The target is a bacterial protein containing an L,D-transpeptidase catalytic domain, a fold associated with cell-wall cross-linking. The binder is a nanobody of 116 residues.

Target sequence: MWTRTRQTALPALLFAGLAACTADPYLEPLPRDDAGNAEASASQSAGQGTDQAEARKALLPRLADKVIVDKGRRQLHLVDDGQVFLTFKVALGSKPSGPKRAEGDGRTPEGSYVLDWRNPDSRFYRSIHISYPSPGDIRRARREGVDPGDNIMIHGLPADFEWMGRSHALTDWTEGCIAVTNEEMDLIWKSVPPGTPIEIRP

Starting nanobody: EVQLVESGGGLVQAGGSLRLFCAASGFTSDSLFSAWLRQAPGKRREWVALIFNNGILDYADSVKDRFTISRDNAKNTVSLQMNSLKPEDTAIYFCARLMRDLRALWGQGTQVTVSS

A model of the two together, with the target as the first chain:
């Protein structure tokens, strides 16, 4: 019986969606692709031909081709063709200055990564995985003799604390993940497909 | 294990003041924030005040300038000073904490009744 993986793990497993492999979807054993249900307004149909095509475009979410996180400003930007079209205030890791170097250091990574998979059943509502550690992060960690850590996400809020809304981001409370409200996570979910690049800047 | 216990509730006349206390019985100093919430009869629970471990505060608009949240780290307590009380403030008041390990802790609540 292998199904126990990672459910009772420590705070890192709370971001864990950490360990949702073959054993536990809350442990990120396999990312869930939930893009199919992003069409929340599919029940609304337009009337005429060309006008119907324009109405369908208006119903589709705008897609980001890049996500930018400005750590110093606590902002996450959705970008399409160089144009920022949504900006969210975020909470970072409890040690927000400087890039993540080691498991447990409370820091949010800096650099270029990919938003490579996502979990619709996170303890933090929904989560999107950031491809930390990169090969460069791994090489640096080896030189320094440390574990670089893993399971860095963009995610929402725990259900018990959804009522906090934007006030959650008055402090940096994560262990390195990037947190938004659940409403903001829904917008990111609809606009950021798996494979979207992310740049995390100081 | 940490348990939260509220106290200080009671009956007070409109325009009066009351101070609520939330004590933690276990030994932990590492919370991310503490909060006061309230639930009036027939209404959903709503937050009223937040205090983060770095001292940042926030208040619901309905209580802003009348309520003050504060923390005494030595006594491991969080308080809510409630001034200029109105009948609309009548509710069960709950304290909550989010711990750094992301456990949510709740008290059982204390009744506040504001009579006109």
């Amino acid at each position: 019986m292998w199904t126990r993986t990672r459910q009772t793990a420590l705070p890192a497993l709370l971001f864990a969606g950490l360990a949702a492999c073959t054993a536990d979807p809350y442990l990120e054993p396999l990312p869930r692709d939930d893009a199919g249900n992003a069409e929340a307004s599919a029940s609304q149909s337009a009337g005429q031909g060309t006008d119907q095509a324009e109405a369908r475009k208006a119903l589709l979410p705008r897609l980001a081709d890049k996500v930018i996180v400005d750590k110093g400003r606590r902002q996450l930007h959705l970008v399409d063709d160089g144009q920022v079209f949504l900006t969210f205030k975020v909470a970072l890791g409890s040690k927000p200055s400087g890039p993540k170097r080691a498991e447990g250091d409370g820091r949010t990574p800096e650099g270029s990564y990919v938003l490579d998979w996502r979990n619709p059943d996170s303890r933090f509502y929904r989560s999107i995985h950031i491809s930390y550690p990169s090969p460069g992060d791994i090489r640096r960690a080896r030189r320094e003799g440390v574990d670089p850590g893993d399971n860095i996400m963009i995610h929402g809020l725990p259900a018990d604390f959804e009522w906090m809304g934007r006030s959650h981001a008055l402090t940096d409370w994560t262990e390195g993940c990037i947190a938004v409200t659940n409403e903001e996570m829904d917008l990111i979910w609809k606009s950021v497909p798996p494979g979207t690049p992310i740049e995390i800047r100081p | 294990e940490v348990q939260l216990v509220e106290s200080g509730g009671g009956l007070v006349q409109a325009g009066g003041s009351l101070r609520l206390f939330c004590a933690a019985s276990g030994f932990t100093s590492d919370s991310l924030f503490s909060a006061w919430l309230r639930q009036a009869p027939g209404k959903r629970r709503e937050w009223v005040a937040l205090i983060f471990n770095n001292g940042i505060l926030d208040y619901a608009d309905s209580v802003k300038d009348r309520f003050t949240i504060s923390r005494d780290n030595a006594k491991n307590t969080v308080s809510l000073q409630m001034n200029s009380l109105k009948p609309e403030d009548t509710a069960i008041y709950f304290c909550a904490r989010l711990m750094r390990d992301l456990r949510a802790l709740w008290g059982q609540g204390t009744q506040v009744t504001v009579s006109s």

The site centres on a helical stretch of the target bearing W163, M164 and S167, flanked by loops that supply F124, D160, F161, L170 and T171. At the start, the nanobody surrounds W163 with F33, A35, L37, W47 and L50, while its CDR2 reaches L170 and T171 and its CDR3 meets F124, D160 and F161. Numbering is sequential along each chain, with no antibody scheme applied.

Every structure and binding outcome here is computed, not measured. Each mutant is compared with the working design, the best found up to that point.

Would F52W hurt how this nanobody sticks to the target? Yes, it is predicted to hurt. F52, in CDR2, rests against the target's M164, L170 and T171, and with tryptophan there the mutant has no reliable binding pose. The larger double ring may not fit the space the phenyl ring occupies, and F52 stays.

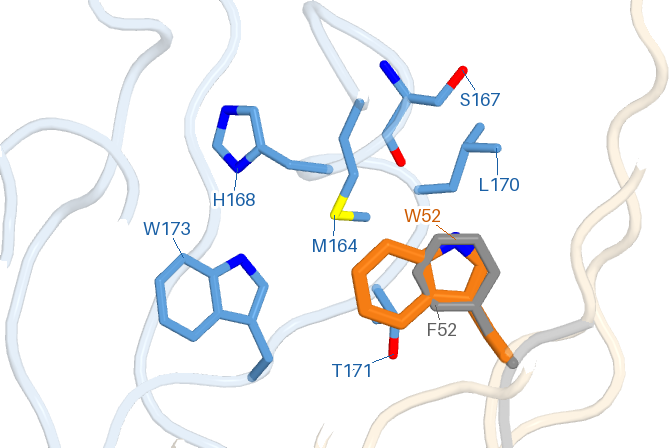
F52W laid onto the earlier design's pose near target M164, L170 and T171, with the old side chain gray, the new one orange and target residues blue. Throughout, dashed lines are the polar contacts of just the one model drawn; some don't hold up in repeat predictions, and the text doesn't count them.

Does the L32I mutant outperform the working design? No, they are predicted to perform alike. Leucine at this CDR1 position only grazes the target's W173, whereas isoleucine settles against it. The two side chains are equally large and similarly greasy, and the fuller contact brings no evident gain, so leucine remains.

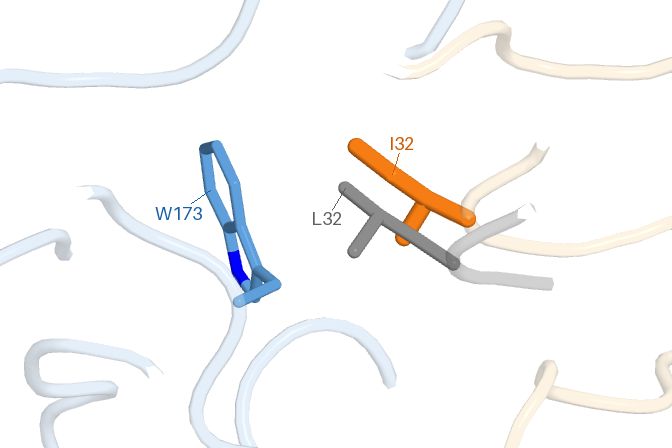
L32I beside target W173.

Would A35M loosen the nanobody's grip? Yes, it is expected to weaken binding greatly. The small methyl group of A35, in CDR1, lies against the target's W163, and methionine leaves the complex without a dependable pose. A long side chain probably takes up room that the tryptophan needs, so alanine is kept.

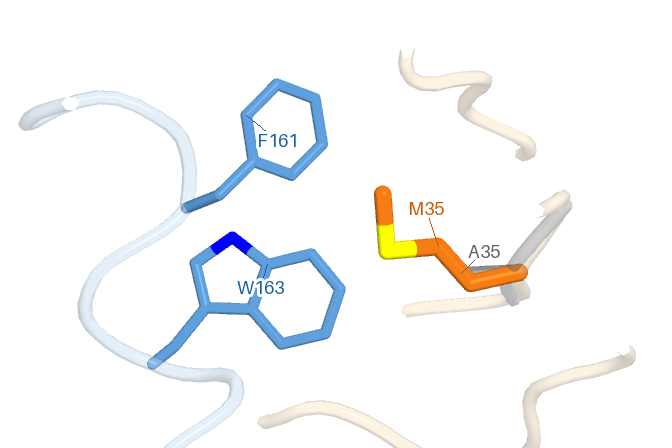
A35M laid onto the earlier design's pose, with target F161 and W163.

Does L57T improve or worsen binding? It improves predicted binding, and the mutant becomes the working design. Neither leucine nor threonine at this CDR2 position keeps steady contact with the target, though elsewhere the nanobody's L98 gains a contact with the target's P158. Threonine suits extended backbone and might steady CDR2, but local contacts do not explain the gain.

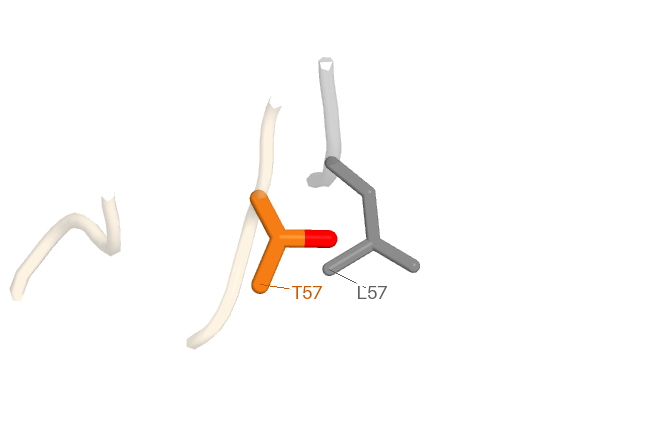
L57T, with no target residue close enough to be drawn.

Is F52Y enhancing, neutral or detrimental for affinity? Strongly detrimental, by prediction. In the working design, F52 sits among the target's M164, H168, L170 and T171. Tyrosine adds only a hydroxyl, yet no convincing pose emerges. The likely reading is that the tip of the ring has no room for a polar group, or no partner for it.

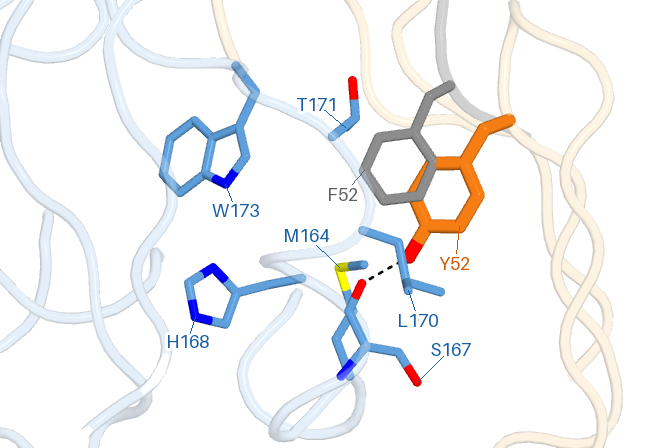
F52Y among target M164, H168, L170 and T171.

Would L102D hurt how the nanobody holds on? No, it should actually help a great deal, according to the prediction. L102, in CDR3, touches the target's R123 and F124, while aspartate touches only F124. Elsewhere, the nanobody's L50 gains contact with M164, F52 with W173, and N54 rests more closely on T171.

A negative charge near an arginine is a tempting explanation, but no salt bridge appears. A short polar residue may simply suit this edge of the site better, letting the rest of the nanobody settle in. D102 joins the working design.

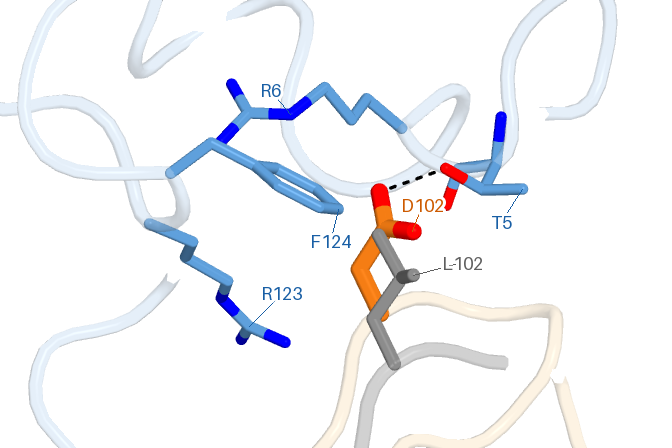
L102D near target R123 and F124.

Does N54D bind better than the working design? No, the two are computed to be about equal. N54, in CDR2, lies against the target's T171 and hydrogen-bonds to it, and aspartate does both as well. The side chains have nearly the same shape and each offers an oxygen acceptor, which may be all that is needed. Asparagine stays.

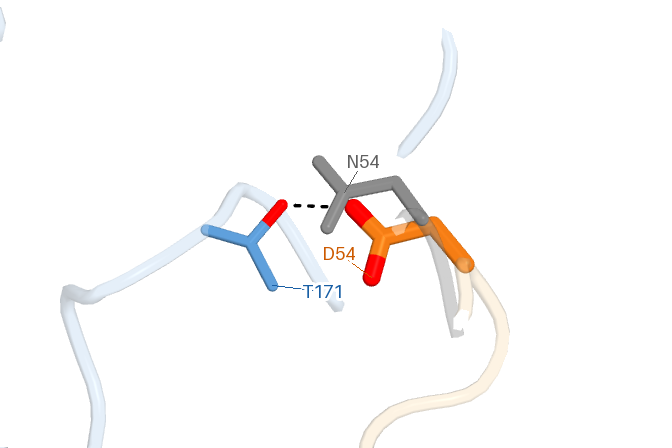
N54D next to target T171.

Would D101H weaken the hold on the target? Yes, the predicted loss is large. D101, in CDR3, just brushes the target's R123. With histidine, the pose shifts and position 101 makes a backbone hydrogen bond to the target's E175. Losing the charge or adding a ring may unsettle the loop, and the new bond evidently does not compensate, so D101 is retained.

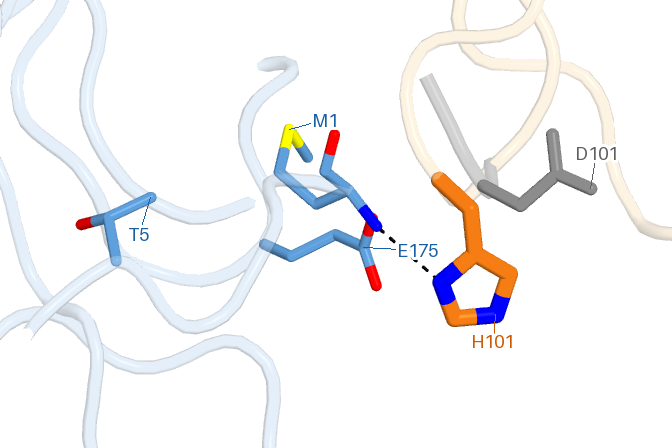
D101H with target M1, T5 and E175.

Does F52I raise or lower the nanobody's affinity? It lowers it sharply, in the prediction. F52 now touches the target's M164, H168, L170, T171 and W173, and the isoleucine mutant finds no trustworthy pose. Greasiness alone seems insufficient. With tryptophan and tyrosine also faring poorly, the inference is that this pocket closely matches a plain phenyl ring.

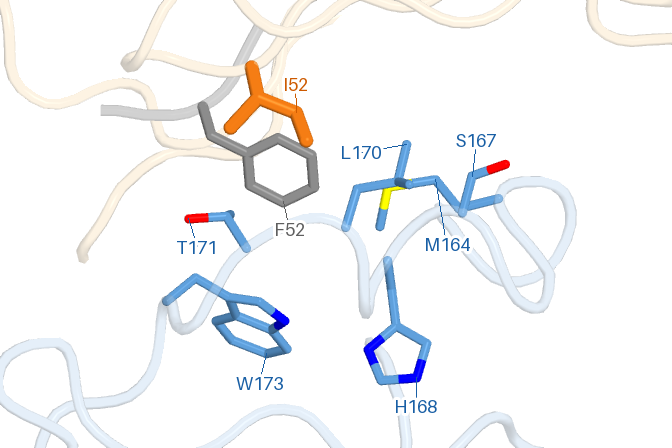
F52I among target M164, H168, L170, T171 and W173.

How should I56V be classed: enhancing, neutral or detrimental? Enhancing for predicted affinity, so it is carried forward. Isoleucine at this CDR2 position leans on the target's T171, and valine keeps that contact with one carbon fewer. The nanobody's F52 meanwhile loses touch with L170. A trimmer side chain may let the loop sit more comfortably, but the contacts offer no clear reason for the gain.

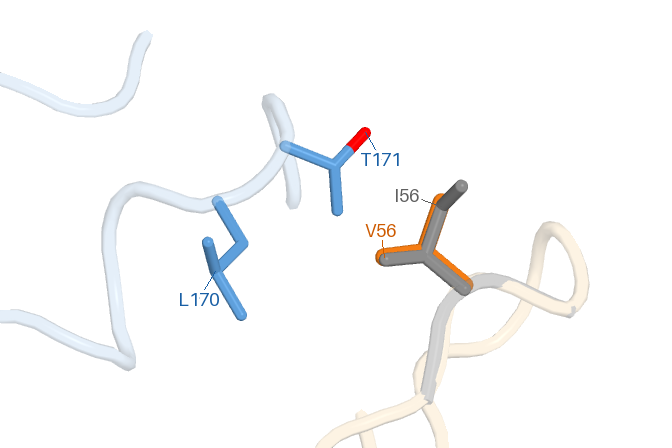
I56V beside target L170 and T171.

Would L50M hurt the nanobody's attachment? Yes, it is predicted to hurt badly. L50, in CDR2, contacts the target's M164 in the working design. Methionine reaches W163, M164 and S167, but the pose shifts. The longer chain probably pushes against the helix and disturbs the surrounding fit, so touching more of the target need not help. Leucine stays.

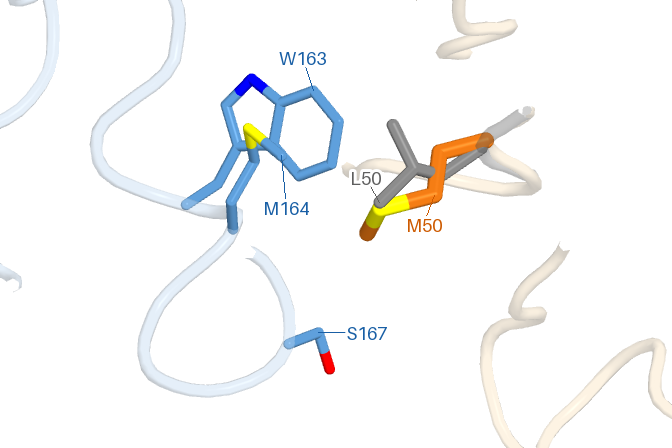
L50M with target W163, M164 and S167, the old binder laid onto the new pose.

Does the L32K mutant outdo the working design? Yes, it is predicted to bind better, and it takes over. L32 by now rests on the target's W173, and lysine does too. Its hydrocarbon stem can lie along the ring while its charged tip stays in water, which neither leucine nor isoleucine offers. The target's nearby E175 might also welcome the charge, although no salt bridge from K32 is seen.

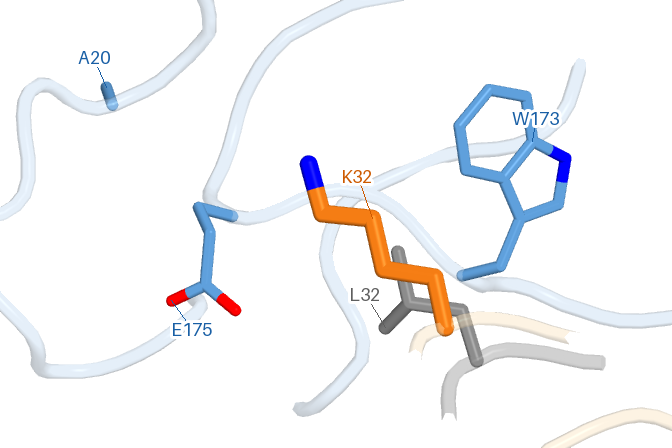
L32K with target A20, W173 and E175.

Would N54D weaken the grip now that V56 and K32 are in place? No, predicted binding holds steady. Asparagine and aspartate again both touch the target's T171 and hydrogen-bond to it. The position appears indifferent to the added charge in either background, and N54 is kept.

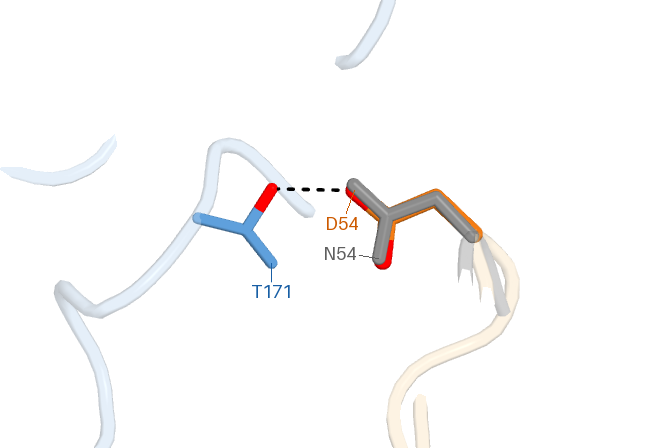
N54D beside target T171 in the design carrying V56 and K32.

Does A104T help or harm binding? It helps in the model, and enters the working design. A104, in CDR3, sits against the target's D160 and F161. Threonine preserves both contacts, and the nanobody's L50 regains contact with W163. A slightly larger side chain with both a methyl and a hydroxyl plausibly suits a spot that is part aromatic and part acidic.

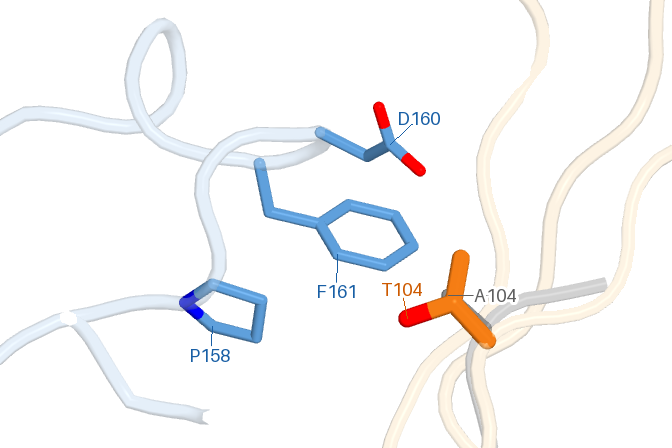
A104T near target P158, D160 and F161.

Is the effect of F33Y on affinity favorable, neutral or unfavorable? Highly unfavorable, as computed. F33, in CDR1, nestles among the target's F161, M164 and W173, and tyrosine touches the same residues, so the contacts alone do not explain the drop. Burying a hydroxyl among these nonpolar side chains is a likely cost. Phenylalanine remains.

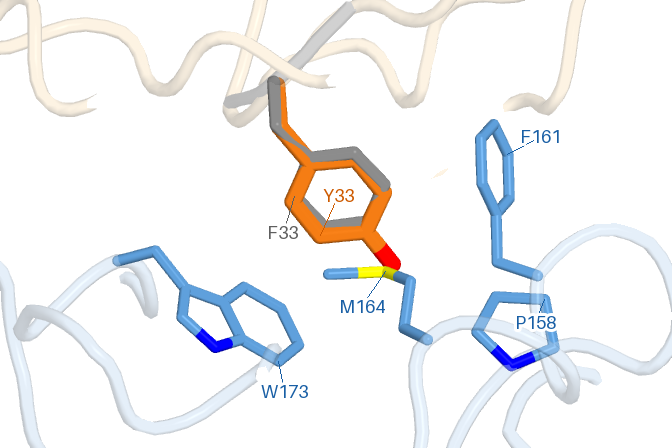
F33Y among target P158, F161, M164 and W173.

Would D102N hurt how the nanobody sticks? No, the prediction shows no real effect. D102 touches the target's F124. Asparagine keeps that contact, hydrogen-bonds to the backbone of the target's A20 and T22, and uses its own backbone to bond with R123. These extra bonds bring no net gain, and D102 stays. Since the neutral amide does about as well as the acid, the advantage over leucine probably lies in a short polar side chain more than in charge.

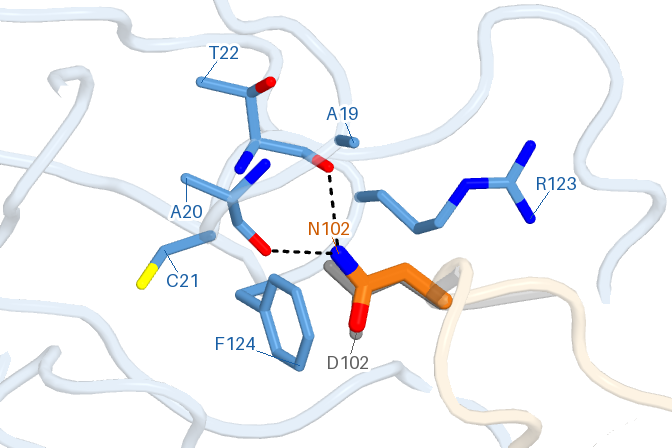
D102N with target A20, T22, R123 and F124, the old binder laid onto the new pose.

The best design overall carries L32K, I56V, L57T, L102D and A104T. It is predicted to bind far better than the starting nanobody, with a confidently modelled interface.

Final nanobody: EVQLVESGGGLVQAGGSLRLFCAASGFTSDSKFSAWLRQAPGKRREWVALIFNNGVTDYADSVKDRFTISRDNAKNTVSLQMNSLKPEDTAIYFCARLMRDDRTLWGQGTQVTVSS

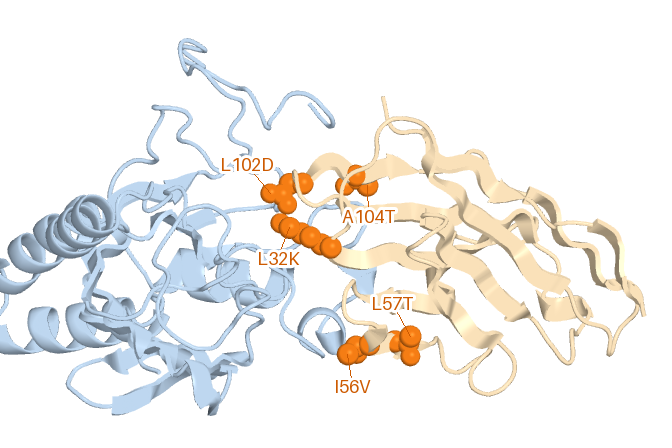
The whole final complex, with the target pale blue, the nanobody pale orange and the side chains that differ from the start as orange spheres.

What, then, does this target want from a binder? The predictions favor a closely fitted nonpolar core. The target's W163 is enclosed by the nanobody's A35, L37, W47 and L50, with alanine preferred to methionine at 35 and leucine preferred to it at 50. Phenylalanines at 33 and 52 share the target's M164 and W173, with F33 also meeting F161, and neither has a successful substitute among those tried.

Around that core, the predictions favor lysine at 32 against W173, valine at 56 against T171, threonine at 104 against D160 and F161, and threonine at 57, away from the target. Aspartate or asparagine serves at 102 beside F124, and either can hydrogen-bond to T171 from 54. The final model also has hydrogen bonds from the nanobody's D58 to S167 and W106 to D160, a salt bridge from R100 to E175, and L98 lying against F124, P158 and F161, though no mutant tests these positions.

The changes to avoid, on these predictions, are longer side chains facing the W163 helix, a hydroxyl on either core phenylalanine, a larger ring or a branched aliphatic residue at 52, and histidine in place of D101. The modelled gains come from leaving the core intact and adjusting the residues around it.